# Mutating a nanobody against a Eubacterium ImmA/IrrE metallo-endopeptidase

The target is an ImmA/IrrE family metallo-endopeptidase from Eubacterium, possibly a single domain of it.

Target sequence: MCREKDVVDRLVEKYKTCDPFELCDYMNIEVRYTDIGEYRGMYRYSKRNQFITINTSVPDDLLKIVCGHEIGHALLHRGMNRIFMDTTFFVPSKYERQADRVSAYLALANWDKRDLYGLSIDEIYGLTDIPVEYLWLVIGK

Starting nanobody, numbered sequentially along the chain: QVQLQESGGGLVQAGGSLRLSCAASGSIDDEDLVGWYRQAPGKQREFVAISFDEKIAYAGSVKGRFTISRDNAKNTVYLQMNSLEPEDTAVYYCNVEIGFGDYWGQGTQVTVSA

This is the structural model for those sequences.
Amino acid sequence: MCREKDVVDRLVEKYKTCDPFELCDYMNIEVRYTDIGEYRGMYRYSKRNQFITINTSVPDDLLKIVCGHEIGHALLHRGMNRIFMDTTFFVPSKYERQADRVSAYLALANWDKRDLYGLSIDEIYGLTDIPVEYLWLVIGK
Amino acid sequence: QVQLQESGGGLVQAGGSLRLSCAASGSIDDEDLVGWYRQAPGKQREFVAISFDEKIAYAGSVKGRFTISRDNAKNTVYLQMNSLEPEDTAVYYCNVEIGFGDYWGQGTQVTVSA
Repeated sequence: MCREKDVVDRLVEKYKTCDPFELCDYMNIEVRYTDIGEYRGMYRYSKRNQFITINTSVPDDLLKIVCGHEIGHALLHRGMNRIFMDTTFFVPSKYERQADRVSAYLALANWDKRDLYGLSIDEIYGLTDIPVEYLWLVIGK
Repeated sequence: QVQLQESGGGLVQAGGSLRLSCAASGSIDDEDLVGWYRQAPGKQREFVAISFDEKIAYAGSVKGRFTISRDNAKNTVYLQMNSLEPEDTAVYYCNVEIGFGDYWGQGTQVTVSA
């Protein structure tokens, strides 16, 4: 049993949504959009409040992936402030991989596993538009 | 209600150094987000550096040359700028997020001559 899958399943069951922005509303996480250069986003816990910043440069089709990654930090790394790096610059740490898995499980939560059975990673990408690097974290291992 | 005042800008030759200061009228703690942004004439404001909880991130164009730091006892944020290039010419803005408050200074001009 994967810790990331377990926390995602409980979160989706509790709030009846896998949309990371709706989850932020339910979880009282403030979402902001700021230019932070080459970084995709960051999660910050400060004075009993939670904040997610998403870089203004993040394209629309990646907004949910980035938000889901920061929710991963809120769920698993609360009290550890984290900056989400563009994966082209860094090999992600253990904590970043955990947050990536949370985001991947959230993105897949809307899909029936029976519809994905037997498909290659590329076929799942074509069906779901979830980037391959996220699919590798959770599918077909 | 927090006021931010930048200082330390000016004219400097390429290869030179400047240290910018940003004095806050209120308290800054380690977990508060501090940052520097810059805007060259005719361009959009761009990210330079941010820091919170001992974590620091820089724009790629300034990494290794600029250093953000802070002195919470003085409620002041710093940007040490070394090996300045003409492309660093801009108005530099201090930004601080304290709780839900998002505060910006009025900016200080940095001009780097060839």

All structures and effects here are computed by comparing predicted complexes, and none is measured.

## Design 1: p.Ala57Leu and p.Glu97Gln

The binder bearing p.Ala57Leu in CDR2 and p.Glu97Gln in CDR3 is predicted to outperform the starting nanobody. Ala57 packs against the target's Tyr39, and the longer leucine keeps that contact while also reaching Ile83. Glu97 forms salt bridges with the target's Arg32 and Arg44, whereas neutral glutamine just hydrogen-bonds to Arg32. The binder's Leu33 also loses contact with the target's Met42.

Better hydrophobic packing may outweigh the lost charge pairs, but neither mutation is tested alone, so the credit can't be divided. This becomes the working design.

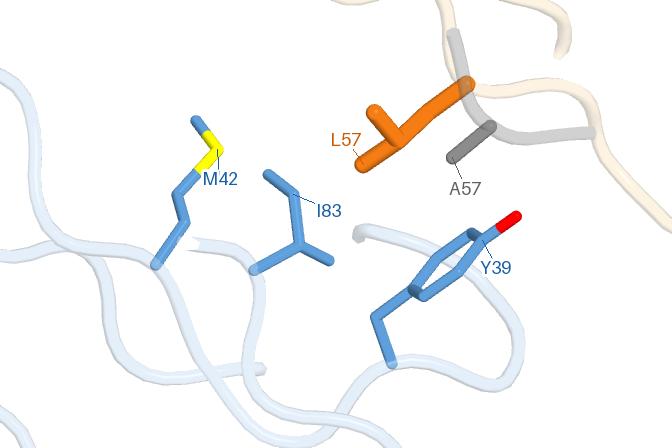
The p.Ala57Leu site, with the old side chain gray, the new one orange, and target residues Tyr39, Met42 and Ile83 blue. The close-ups each come from a single predicted structure, whose polar contacts are dashed; some don't hold up in repeat predictions, and the text doesn't count them.

## Design 2: p.Leu33Phe

Carrying p.Leu33Phe in CDR1, the binder is expected to attach far less firmly than the working design. Leu33 rests against the target's Arg44, while phenylalanine, despite its size, only grazes Arg44 and Met42. Framework Tyr37 loses its packing on the target's Thr34.

New contacts from the binder's Ile50, Asp53 and Gly99, to Ile36, Arg82 and Arg32 respectively, don't compensate. The rigid ring probably fits poorly and shifts the surrounding interface. Leu33 stays.

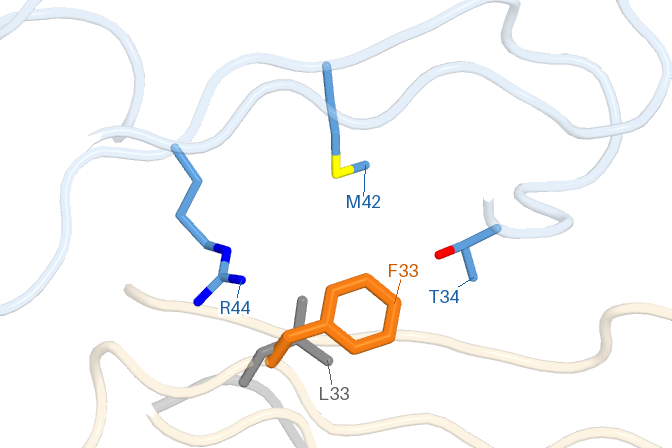
The p.Leu33Phe site with target residues Thr34, Met42 and Arg44.

## Design 3: p.Gly99Tyr

The modeled complex suggests that p.Gly99Tyr in CDR3 leaves binding about where it is in the working design. Gly99 hardly meets the target's Arg32 and Phe51. Tyrosine lies against the target's Lys47, but the binder's Glu31 loses a hydrogen bond to neighboring Ser46. The two changes may roughly cancel, and the mutation isn't kept.

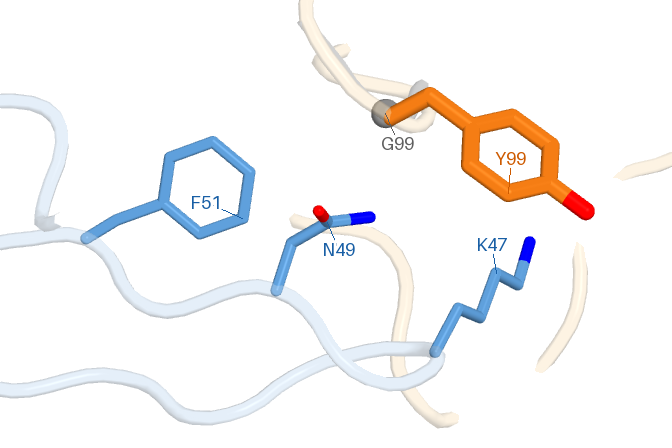
The p.Gly99Tyr site with target residues Lys47, Asn49 and Phe51.

## Design 4: p.Leu57Ile and p.Gly101Ile

Together, p.Leu57Ile and p.Gly101Ile are predicted to be binding-neutral relative to the working design. Ile57 covers the target's Tyr39 and Ile83 as leucine does, and adds Ile36. In CDR3, position 101 only brushes the target's Arg32, whether it is glycine or isoleucine.

Arg32 also changes partners, losing the binder's Gln97 hydrogen bond and forming a salt bridge with Asp102. Either branched aliphatic residue seems acceptable at 57, although the pairing could hide offsetting effects. Neither mutation goes forward.

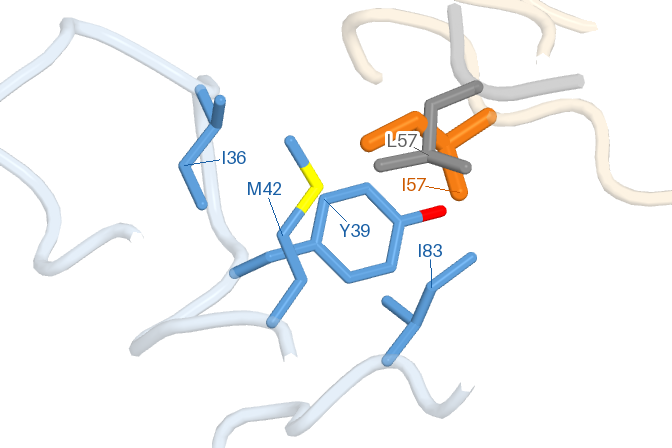
The p.Leu57Ile site with target residues Ile36, Tyr39, Met42 and Ile83.

## Design 5: p.Leu33Phe and p.Phe100Leu

Predicted affinity with p.Leu33Phe and p.Phe100Leu falls far below that of the working design. Phe100 in CDR3 packs against the target's strand residues Glu30, Asn49 and Phe51, and makes a backbone hydrogen bond to Arg32. Leucine keeps all of this except Glu30. Phe33 sits on the target's Met42 instead of Arg44, and the binder's Gln97 picks up a hydrogen bond to Arg44.

Since p.Leu33Phe causes a large predicted loss by itself, this says little about leucine at 100. Both are dropped.

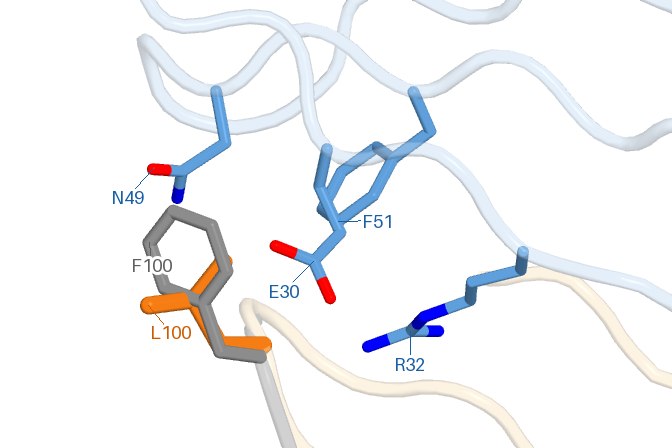
The p.Phe100Leu site with target residues Glu30, Arg32, Asn49 and Phe51.

## Design 6: p.Phe52Lys

The binder bearing p.Phe52Lys in CDR2 is predicted to do far worse than the working design. Phe52 nestles among the target's Met42, Arg44, Asn81 and Ile83. The lysine variant can't be placed reliably on the target, so its contacts are unknown.

The likely problem is that a broad hydrophobic ring gives way to a flexible, positively charged chain next to an arginine. Phe52 stays.

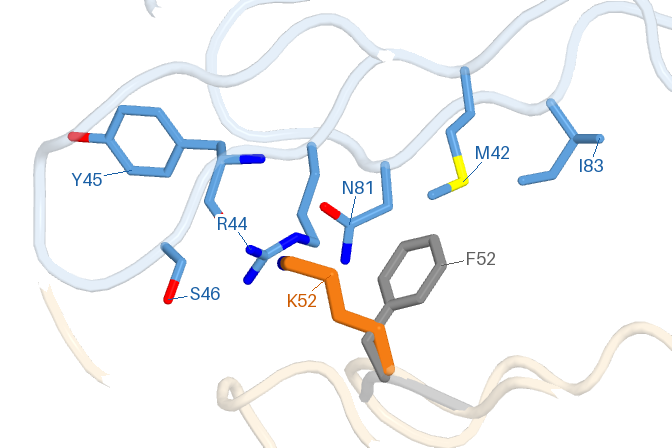
The p.Phe52Lys variant laid onto the earlier design's pose, with target residues including Met42, Arg44, Asn81 and Ile83.

## Design 7: p.Asp53Ser

With p.Asp53Ser in CDR2, the binder should hold the target more firmly than the working design does, according to the prediction. Asp53 hydrogen-bonds to Asn81 in a target loop, while serine makes only marginal contact there.

Losing a hydrogen bond doesn't explain an improvement. One possibility is that stripping water from the charged aspartate costs more than the bond repays, a penalty that a small neutral residue mostly avoids. Ser53 joins Leu57 and Gln97 in the working design.

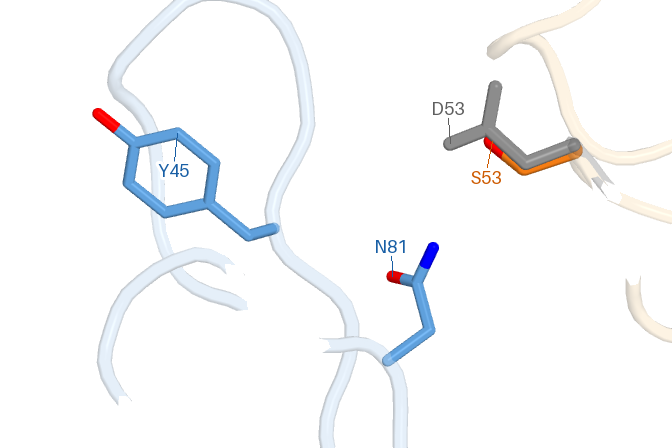
The p.Asp53Ser site with target residues Tyr45 and Asn81.

## Design 8: p.Leu57Phe and p.Phe100Gln

Modeling suggests that p.Leu57Phe with p.Phe100Gln greatly loosens binding compared with the working design. Phe57 keeps the target's Tyr39 but loses Ile83, which the binder's Lys55 also stops touching. Gln100 retains the backbone hydrogen bond to the target's Arg32 but none of the packing on Glu30, Asn49 and Phe51.

The binder's Gln97 again bonds to Arg44. Packing is lost at both mutated sites, so either or both could be responsible, and neither mutation is kept.

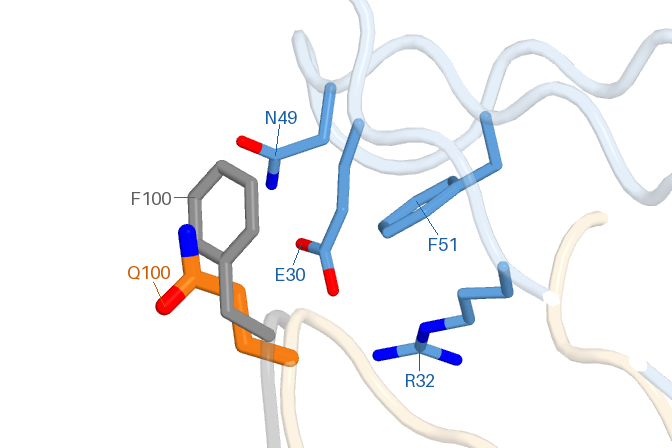
The p.Phe100Gln site with target residues Glu30, Arg32, Asn49 and Phe51.

## Design 9: p.Gly99Val

Against the working design, p.Gly99Val is a predicted loss for binding. Unlike glycine, valine packs on the target's Lys47, Asn49 and Phe51 and makes a backbone hydrogen bond to Arg32. However, the binder's Phe100 loses its own bond to Arg32 and its contact with Glu30, and Tyr37 comes off the target's Thr34.

Tyrosine is tolerated here, so size alone is an unlikely cause. Valine branches close to the backbone and may reshape CDR3 at Phe100's expense. Gly99 stays.

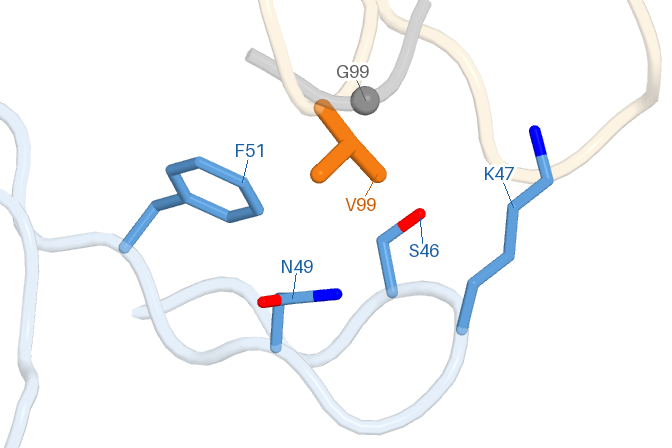
The p.Gly99Val site with target residues Ser46, Lys47, Asn49 and Phe51.

## Design 10: p.Ile50Val

Computed affinity drops below the working design's with p.Ile50Val in CDR2. Ile50 packs against the target's Met42, whereas valine, one carbon smaller, has no consistent contact with the target. Even this conservative swap seems to leave the side chain too short to reach the methionine, so Ile50 is retained.

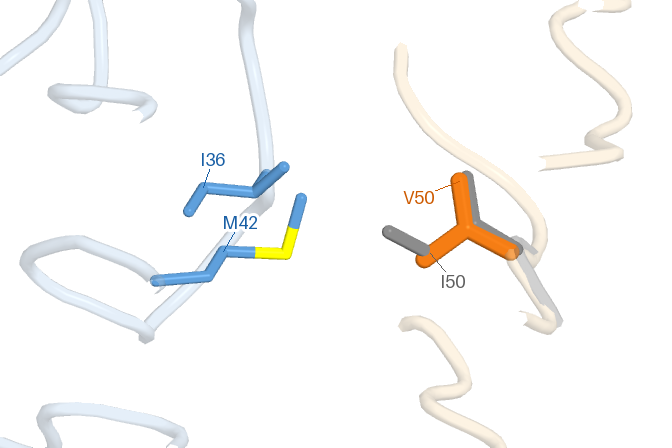
The p.Ile50Val site with target residues Ile36 and Met42.

## Design 11: p.Phe100Thr

The binder bearing p.Phe100Thr is predicted to underperform the working design. Threonine preserves the backbone hydrogen bond to the target's Arg32 but gives up the packing on Glu30, Asn49 and Phe51. The binder's Gln97 gains its bond to Arg44, which isn't enough.

With position 100 changed alone, the inference is cleaner: the ring's packing contributes something the backbone bond can't supply. Phe100 stays.

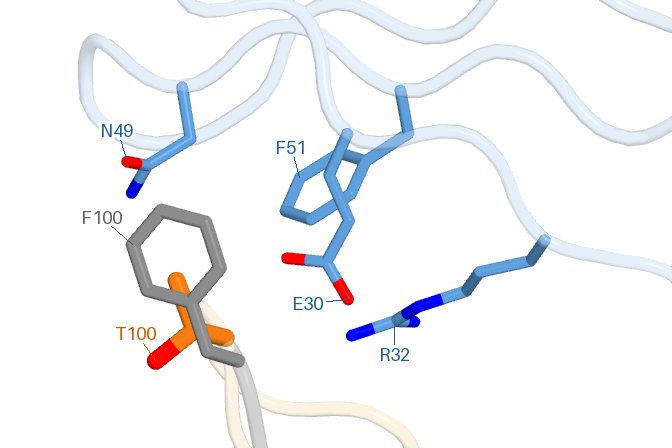
The p.Phe100Thr site with target residues Glu30, Arg32, Asn49 and Phe51.

## Design 12: p.Glu54Tyr and p.Phe100Ile

Carrying p.Glu54Tyr and p.Phe100Ile, the binder is expected to attach much less firmly than the working design. In CDR2, Glu54 only skims the target's Asn81, while tyrosine packs on Met85. Ile100 keeps the target's Phe51 and the Arg32 backbone bond but loses Glu30 and Asn49.

Elsewhere, the binder's Phe52 and Lys55 both leave Asn81, Glu31 loses its hydrogen bond to the target's Lys47 backbone, and Gln97 bonds to Arg44. With all the CDRs disturbed, the loss can't be assigned to one mutation. Both are discarded.

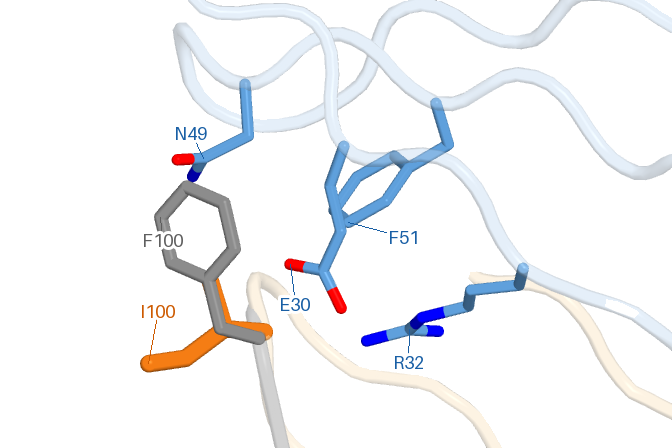
The p.Phe100Ile site with target residues Glu30, Arg32, Asn49 and Phe51.

## Design 13: p.Ser53Tyr

The modeled complex suggests that p.Ser53Tyr loosens binding relative to the working design. Tyrosine packs on the target's Asn81, which serine scarcely reaches, but the binder's Lys55 loses its contact with that residue. The binder's Glu31 gains packing on the target's Lys47.

The ring may simply crowd out a neighbor. Serine is predicted to beat both aspartate and tyrosine, which suggests that a small, uncharged residue suits this spot. Ser53 stays.

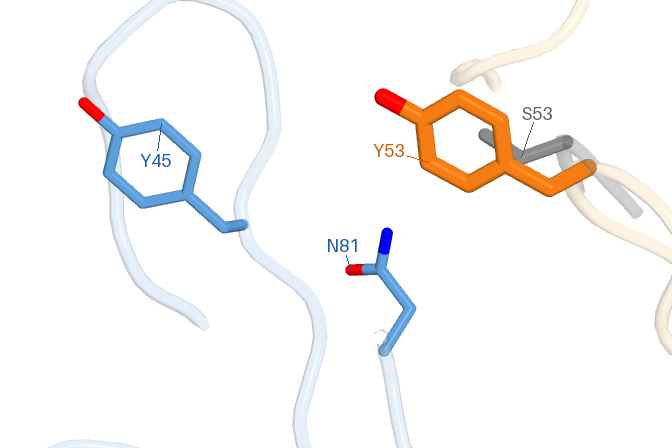
The p.Ser53Tyr site with target residues Tyr45 and Asn81.

## Design 14: p.Tyr58Phe

In the prediction, p.Tyr58Phe in CDR2 is binding-neutral compared with the working design. Both rings make only glancing contact with the target's Tyr39, so the hydroxyl apparently contributes little. The mutation isn't carried forward.

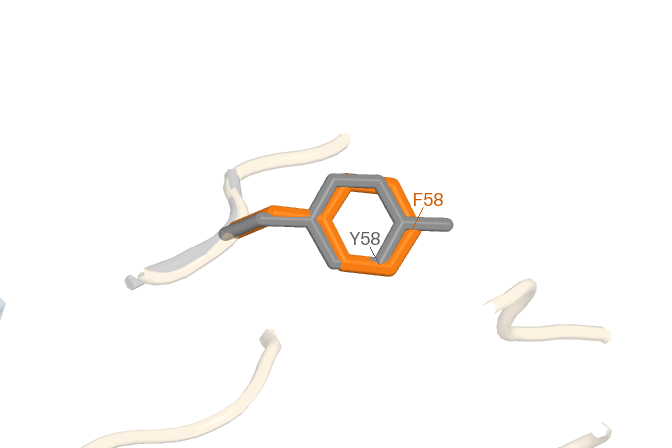
The p.Tyr58Phe site, with no target residue close enough to be drawn.

## Design 15: p.Leu33Glu

Predicted affinity with p.Leu33Glu is severely reduced from the working design's. Glutamate replaces leucine's packing on the target's Arg44 with a salt bridge, and the binder's Lys55 loses contact with the target's Asn81.

Arginine offers a hydrocarbon stem as well as a charged tip, and pairing with the tip may not repay the cost of partly burying a carboxylate. Since phenylalanine also fares badly, the site seems to need leucine's shape as well as its nonpolar character. Leu33 stays.

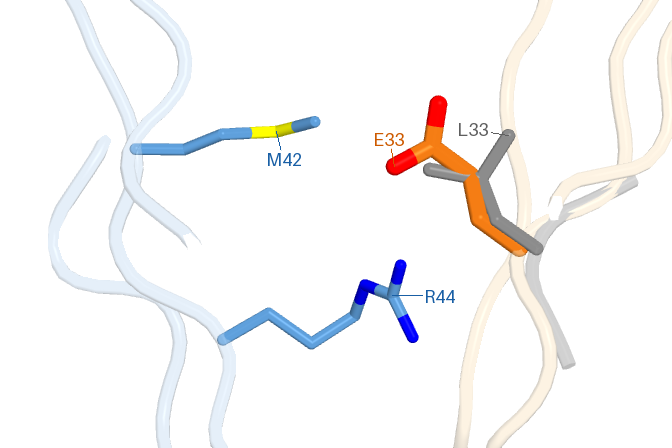
The p.Leu33Glu site with target residues Met42 and Arg44.

## The final design

The best overall is Design 7, carrying p.Asp53Ser, p.Ala57Leu and p.Glu97Gln. It is predicted to bind far better than the starting nanobody, with moderate confidence in the modeled interface.

Final sequence: QVQLQESGGGLVQAGGSLRLSCAASGSIDDEDLVGWYRQAPGKQREFVAISFSEKILYAGSVKGRFTISRDNAKNTVYLQMNSLEPEDTAVYYCNVQIGFGDYWGQGTQVTVSA

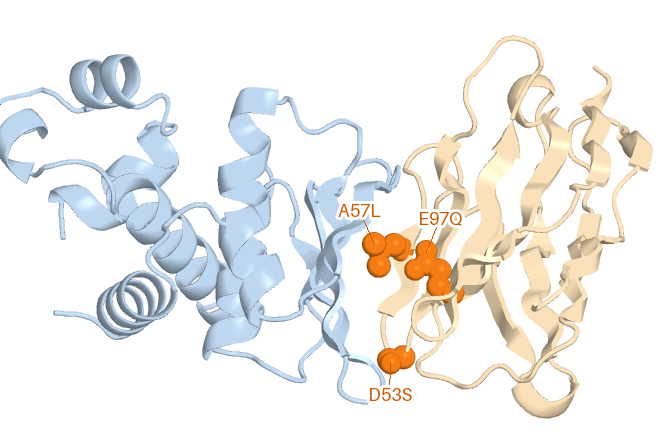
The whole final complex, with the target pale blue, the binder pale orange, and the side chains that differ from the start as orange spheres.

## What this target wants from a binder

The predictions favor well-fitted hydrophobic side chains at the positions that carry the interface. On the binder, that means leucine at 33 against the target's Arg44, isoleucine at 50 reaching Met42, and phenylalanine at 52 among Met42, Arg44, Asn81 and Ile83. They also favor phenylalanine at 100 across the target's Glu30, Asn49 and Phe51, and leucine, or probably isoleucine, at 57 spanning Tyr39 and Ile83.

Small, neutral serine is preferred at binder position 53. Glutamine at 97 is compatible with the target's Arg32, though its separate contribution is unknown. The binder's Asp29 and Asp32 pair with the target's Lys47, Glu31 hydrogen-bonds nearby, and framework Tyr37 and Phe47 hold the region around the target's Asp35, but none of these is tested by mutation.

The predictions argue against putting a charge at binder position 33 or 52, a ring at 33 or 53, a shorter side chain at 50 or 100, or valine at 99. An added salt bridge or extra packing can still come with weaker predicted binding, so check what the neighboring residues give up.